The target was an MBD domain-containing protein from Strigamia maritima, possibly just one domain of it.

Target sequence: MRKKPTQPVSIPPFKPRSKVERAPVPGKSGWIREQVQHQSGATAGQWVVYFYPPGQQVKLRSRPEVRSYCENELNEPYVAADYD

Starting antibody Fv: VH: EVQLQESGPSLVKPSQTLSLTCSVTGDSVSKHSWSWIRKFPGNKLEYMGYILYNGYTSYHPSLKSRISITRDTSKNQYYLQLNSVTTEDTATYYCASRSGYVWGAGTTVTVSS VL: DIVLTQSPATLSVTPGDSVSLSCRASQSVSFFLHWYQQKSHESPRLLIKYASILLSGIPSRFSGSGSGTDFTLSINSVETEDFGMYFCQQTLQSPKTFGGGTKLEIK

The predicted pose of the binder on its target:
Amino acid sequence: MRKKPTQPVSIPPFKPRSKVERAPVPGKSGWIREQVQHQSGATAGQWVVYFYPPGQQVKLRSRPEVRSYCENELNEPYVAADYD
Amino acid sequence: EVQLQESGPSLVKPSQTLSLTCSVTGDSVSKHSWSWIRKFPGNKLEYMGYILYNGYTSYHPSLKSRISITRDTSKNQYYLQLNSVTTEDTATYYCASRSGYVWGAGTTVTVSS
Amino acid sequence: DIVLTQSPATLSVTPGDSVSLSCRASQSVSFFLHWYQQKSHESPRLLIKYASILLSGIPSRFSGSGSGTDFTLSINSVETEDFGMYFCQQTLQSPKTFGGGTKLEIK
């Protein structure tokens, strides 16, 4: 098996018109949770959560994406409550 | 370096059970998740299912009634069992890591009278 | 099941040509689309994961692009060792599925 990188994914630069909050995911080493508030469009004012996993430099935008990444890339089960 | 090798019969009669072994070297079978994939004549690939490091399995819905994937940590092997085979199960069978990074060489199984 | 449709079925080229192989999904797979190469008498080899991430050791003439339903594998200046079958695979939804493949052959 190929070894995964041990360094956390870099957080993208802050955009001036978006509210962005980032924090480590409790109990999930190397995971970053990012909360972004939409400023326009049909979803304005809604908060969207993204996840950045350890290893590959990818942005996970939904629970199916987090599940697939955990199960296929990290070789671990997906527990939805870990990503609330 | 992890290596995988399939073994088992090359010919199985219809209605019998196909049993294949994947031998794993270079790491413990219990540390990773493993899959079986087959390639039919005509180059169609099918992802048959997998076994997780903790023993949980998941199978292709069309195979779920007749497939079993198991492992034996002491032998460092995992297995495919496919019951009630027909000629439509003729294929090259691969074991692979679930991530797709490492594959066995494949073994061709013909189902014929 | 998510159906992946690869086109063309066969691509006949001369070494040095640049080519693009298409994979189209029956519904969005986001970026959970991967590319494999399989040469005659070999097992599949993962080239690109998550649409565009080139695996270590794969020549830089290979690249991938796309998201959602439309994906492309590009080979800039095909070399003789590149001839063989190319498959796309989606891993967003179970069951994981493969495309029907594109055969890259010498003209």

The site combined a helical face, rich in glutamate and running from P64 to E73, with loop residues Q57 to R61 and N75. Binder residues are marked VH or VL, unmarked residues belong to the target, and numbering is sequential along each chain. Every structure and outcome here was computed, and none was measured.

## Variant 1: VL Y50->Q

VL Y50 lay against Y69 and E73 and hydrogen-bonded to E73. With glutamine there, predicted affinity worsened greatly, and the start remained the working design. The variant could not be placed reliably, probably because glutamine could not replace the ring's broad packing surface.

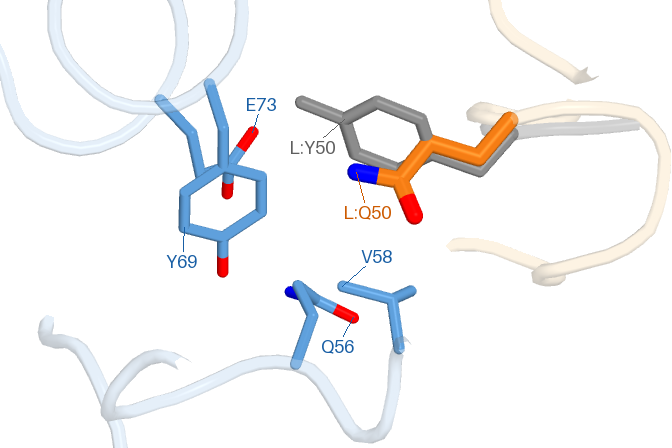
VL Y50->Q is overlaid on the earlier pose, with the old side chain gray, the new one orange, and target residues V58, Y69 and E73 blue. Throughout, dashed lines are the polar contacts of just the one model drawn; only those that persist from model to model count as bonds in the text.

## Variant 2: VH R98->H

VH R98 rested on E71 and hydrogen-bonded to its backbone. Histidine tightened the modelled hold and was kept. It preserved the backbone bond and added packing and a hydrogen bond to N72, which may explain the gain. Elsewhere, VH Y50 bonded to E71 and the VL T91 backbone to N72, while VL F31 left L60.

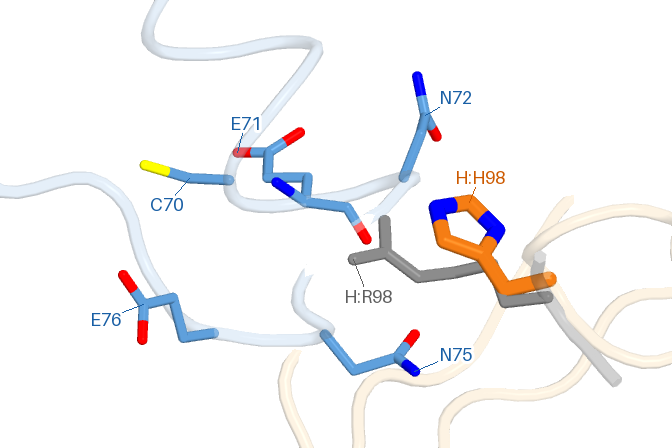
VH R98->H is shown with E71 and N72.

## Variant 3: VL Q93->Y

VL Q93 had no lasting contact with the target. With tyrosine applied, predicted binding was enhanced, and the substitution was carried forward. The ring settled on P64, a favorable aromatic-proline pairing that apparently outweighed losing the VL T91 bond to N72.

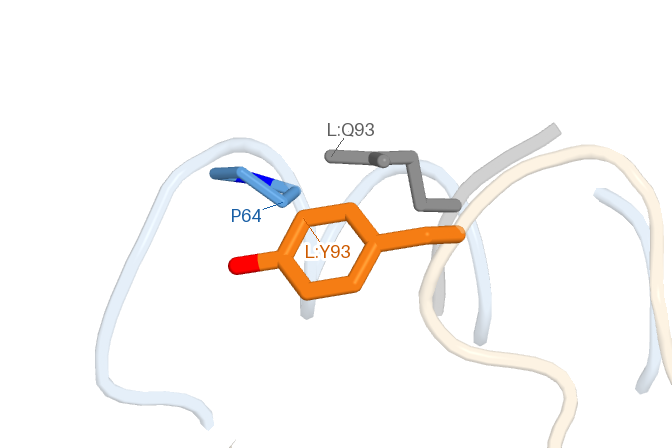
VL Q93->Y is shown with P64.

## Variant 4: VH S99->T

VH S99 only grazed N72. Compared with the working design, threonine produced about equivalent predicted binding and was not adopted. It brushed N72 and E73, and VL Y50 reached V58, seemingly too little to matter.

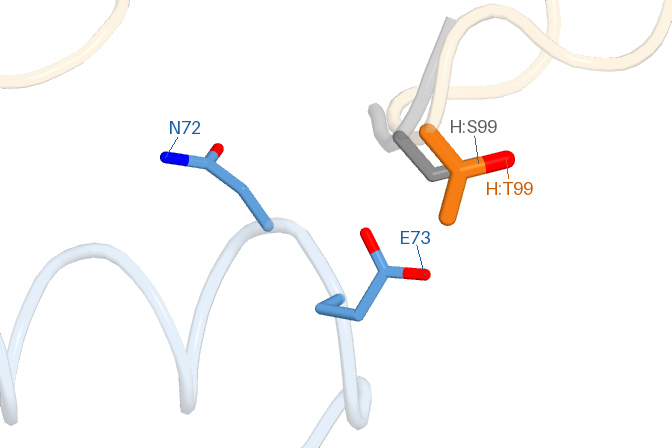
VH S99->T is shown with N72 and E73.

## Variant 5: VH Y53->V + VL T91->I

VH Y53 covered N75, E76 and P77, while the VL T91 backbone bonded to S68. Predicted affinity improved, and both substitutions were kept. Valine retained only N75, isoleucine kept the backbone bond and leaned on N72, and VL F32 reached L60. The added packing may have helped, but neither substitution was tested alone.

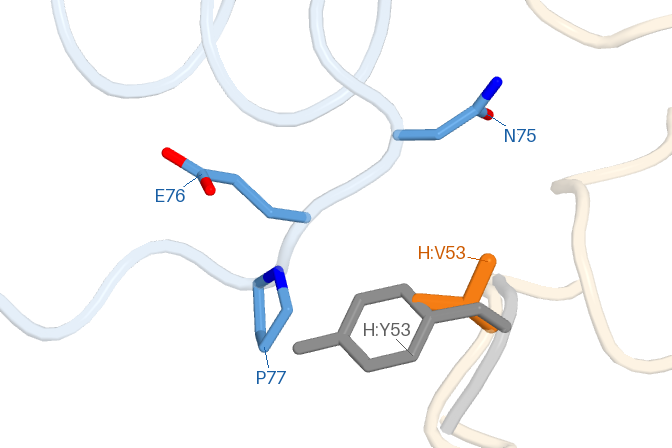
VH Y53->V is shown with N75, E76 and P77.

## Variant 6: VL F32->K

VL F32 nestled among L60, E65, S68 and Y69. Lysine made the computed hold far looser and was discarded. No dependable pose emerged. Despite the nearby glutamate, this patch seemed to need a broad nonpolar ring more than a positive charge.

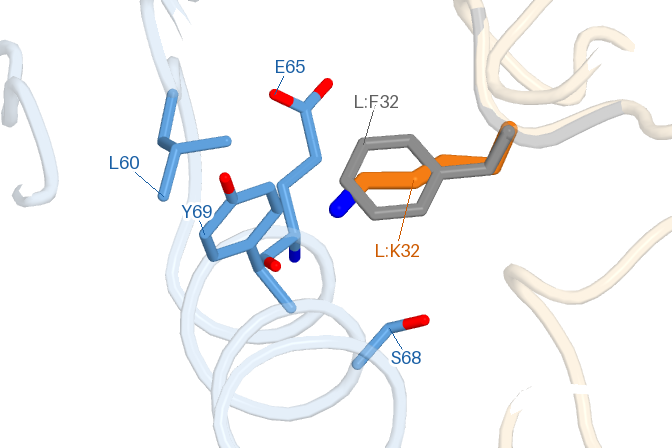
VL F32->K is overlaid on the earlier pose with L60, E65, S68 and Y69.

## Variant 7: VH H98->L

VH H98 lay against E71 and N72 and bonded to N72. With leucine in place, predicted binding was maintained, and histidine stayed. Leucine touched both residues without the hydrogen bond, suggesting that fit mattered here more than polarity.

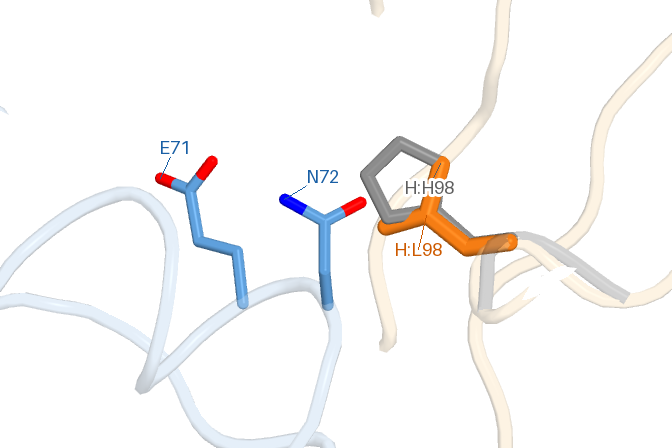
VH H98->L is shown with E71 and N72.

## Variant 8: VL I91->S

VL I91 touched N72 and bonded to S68 through its backbone. Serine produced much the same modelled binding and was not kept. Packing on N72 disappeared and VL F32 left Y69, while VL F31 met K59 and VL K49 packed against E73. The backbone bond survived, perhaps explaining the tolerance.

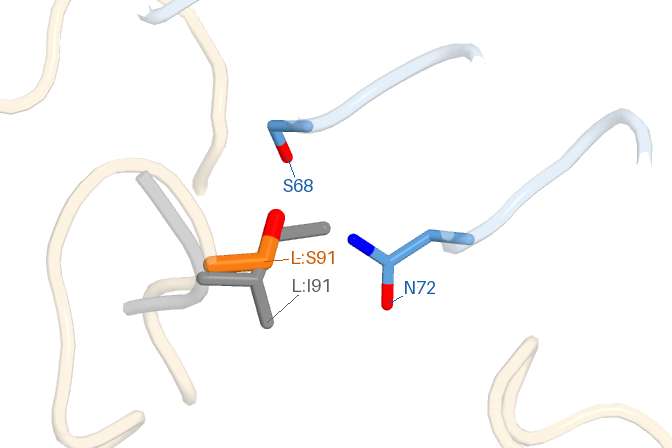
VL I91->S is shown with S68 and N72.

## Variant 9: VL F31->T

VL F31 rested on V58. With threonine, predicted affinity worsened, so phenylalanine stayed. Threonine found no steady partner, and VL F32 lost Y69. The shorter side chain probably could not reach the target's loop.

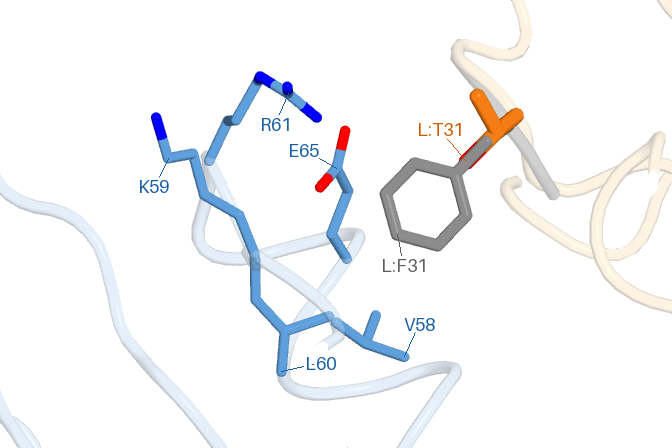
VL F31->T is shown with V58, K59, L60 and R61.

## Variant 10: VH Y101->S + VL I91->T

VH Y101 hydrogen-bonded to E73, while VL I91 engaged S68 and N72. The pair left the modelled hold far looser and was dropped. Serine lost E73, and threonine kept only the backbone bond to S68. Among other shifts, VH H32 and VH S33 lost bonds to N75. Since earlier designs had accommodated VL T91, removing tyrosine was the likelier cause, though this was not isolated.

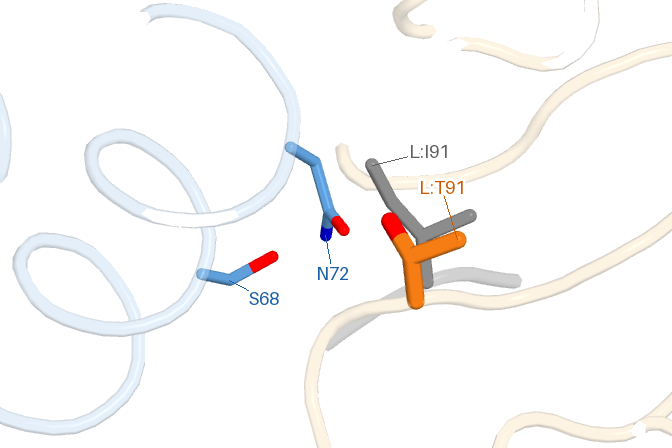
VL I91->T is shown with S68 and N72.

## Variant 11: VH H32->N + VH L52->R + VH S99->T + VL K96->I

VH H32 bonded to N75, VH L52 lay on E71, VH S99 grazed N72, and VL K96 bonded to N72. With all four substitutions applied, predicted binding was enhanced, and all entered the working design.

Asparagine kept the N75 bond, arginine formed a salt bridge with E71, threonine packed against E73, and isoleucine only skimmed N72. Among neighboring adjustments, VL I91 traded its N72 packing for a backbone bond. Better charge pairing and packing were plausible causes, but the credit belonged to the set.

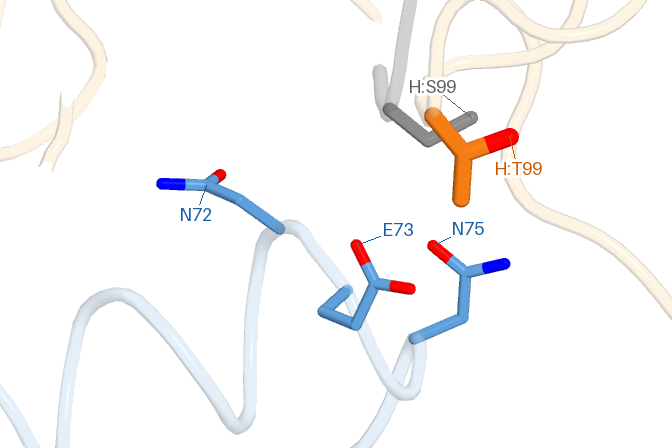
VH S99->T is shown with N72, E73 and N75.

## Variant 12: VL I91->Y

The VL I91 backbone now bonded to S68 and N72. Against the working design, tyrosine produced far looser predicted binding and was rejected. It kept both bonds and pressed on N72, but VL F32 lost Y69 and VL Y50 lost its packing on E73. Its bulk probably disturbed these aromatic neighbors.

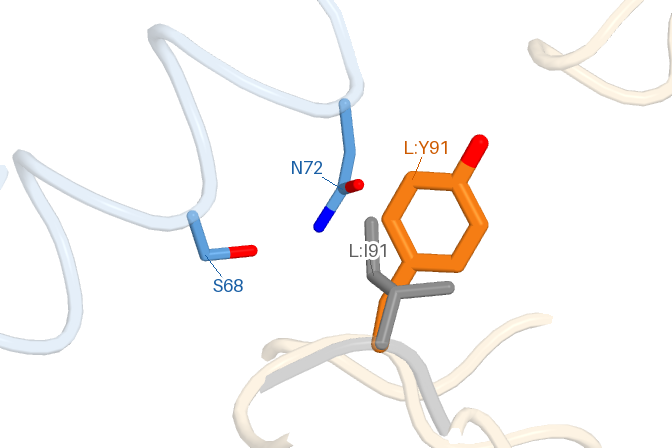
VL I91->Y is shown with S68 and N72.

## Variant 13: VH T99->S

VH T99 sat against E73. On reverting to serine, computed affinity was maintained, and threonine stayed. Serine merely brushed N72. As in variant 4, the extra methyl group appeared to contribute little.

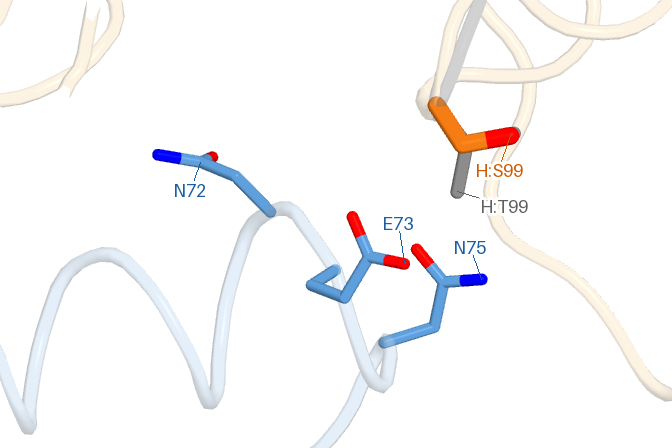
VH T99->S is shown with N72, E73 and N75.

## Variant 14: VL Q27->D

VL Q27 had no steady target partner. Aspartate left the predicted hold neither tighter nor looser and was not adopted. It also found no partner, probably being too peripheral, although VL Y93 slipped off P64.

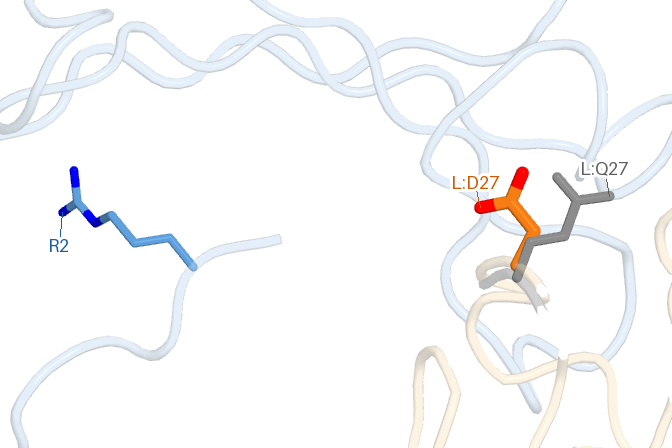
VL Q27->D is shown with R2.

## Variant 15: VH R52->N

VH R52 formed a salt bridge with E71. With asparagine applied, modelled binding was maintained, and arginine stayed. Asparagine made no lasting contact, and VH S33 lost its bond to N75. The contacts did not explain why these losses cost so little.

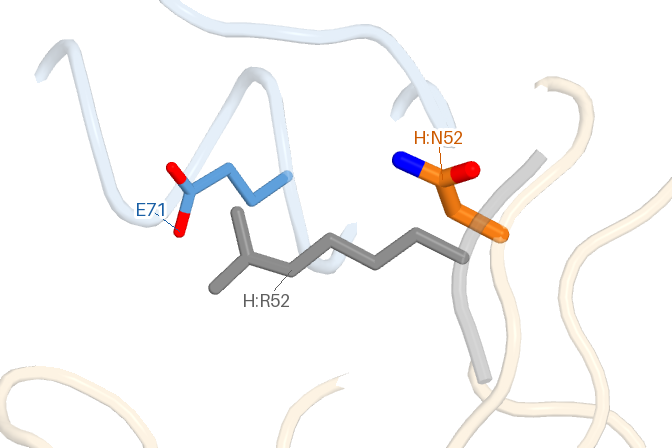
VH R52->N is shown with E71.

## Variant 16: VL L92->E

VL L92 lay across P64 and E65. Glutamate produced far looser predicted binding than the working design and was discarded. The binder had no reliable placement, plausibly because nonpolar packing had given way to a negative charge beside E65.

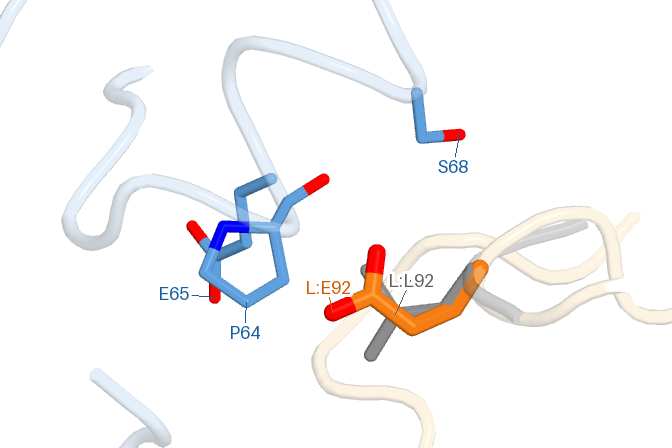
VL L92->E is overlaid on the earlier pose with P64, E65 and S68.

## Variant 17: VH S33->G

VH S33 touched and hydrogen-bonded to N75. With glycine, predicted affinity was about unchanged, and serine stayed. Glycine scarcely reached N75, suggesting that this polar contact was dispensable.

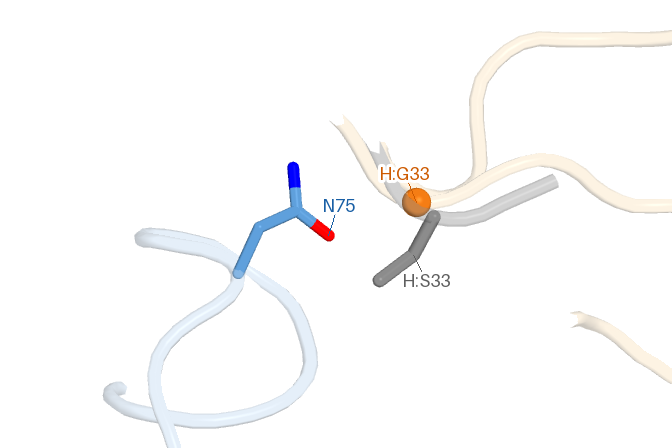
VH S33->G is shown with N75.

## The resulting design

The best design was variant 11, predicted to bind far better than the start, with moderate confidence in its modelled interface. It carried VH H32->N + VH L52->R + VH Y53->V + VH R98->H + VH S99->T + VL T91->I + VL Q93->Y + VL K96->I.

Final sequence: VH: EVQLQESGPSLVKPSQTLSLTCSVTGDSVSKNSWSWIRKFPGNKLEYMGYIRVNGYTSYHPSLKSRISITRDTSKNQYYLQLNSVTTEDTATYYCASHTGYVWGAGTTVTVSS VL: DIVLTQSPATLSVTPGDSVSLSCRASQSVSFFLHWYQQKSHESPRLLIKYASILLSGIPSRFSGSGSGTDFTLSINSVETEDFGMYFCQQILYSPITFGGGTKLEIK

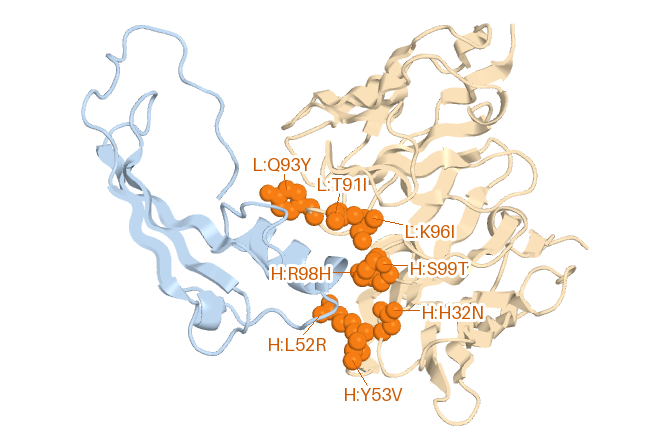
The whole complex shows the target in pale blue, the binder in pale orange, and side chains changed from the start as orange spheres.

The predictions favored aromatic and nonpolar packing from VL, despite the site's acidity. Rings were preferred at VL F31 against V58, at VL F32 against L60 and the helix, at VL Y50 against Y69 and E73, and at VL Y93 against P64, with nonpolar VL L92 alongside. VH Y101 probably mattered as a hydrogen-bond partner for E73, and VH position 98 suited histidine or leucine against N72.

VL position 91 bonded through its backbone and accepted serine or isoleucine, while VH positions 33, 52 and 99 each tolerated a smaller residue. The predictions argued against charge at VL position 32, an acid at VL position 92, a bulky ring at VL position 91, and trading the main interface aromatics for smaller polar side chains.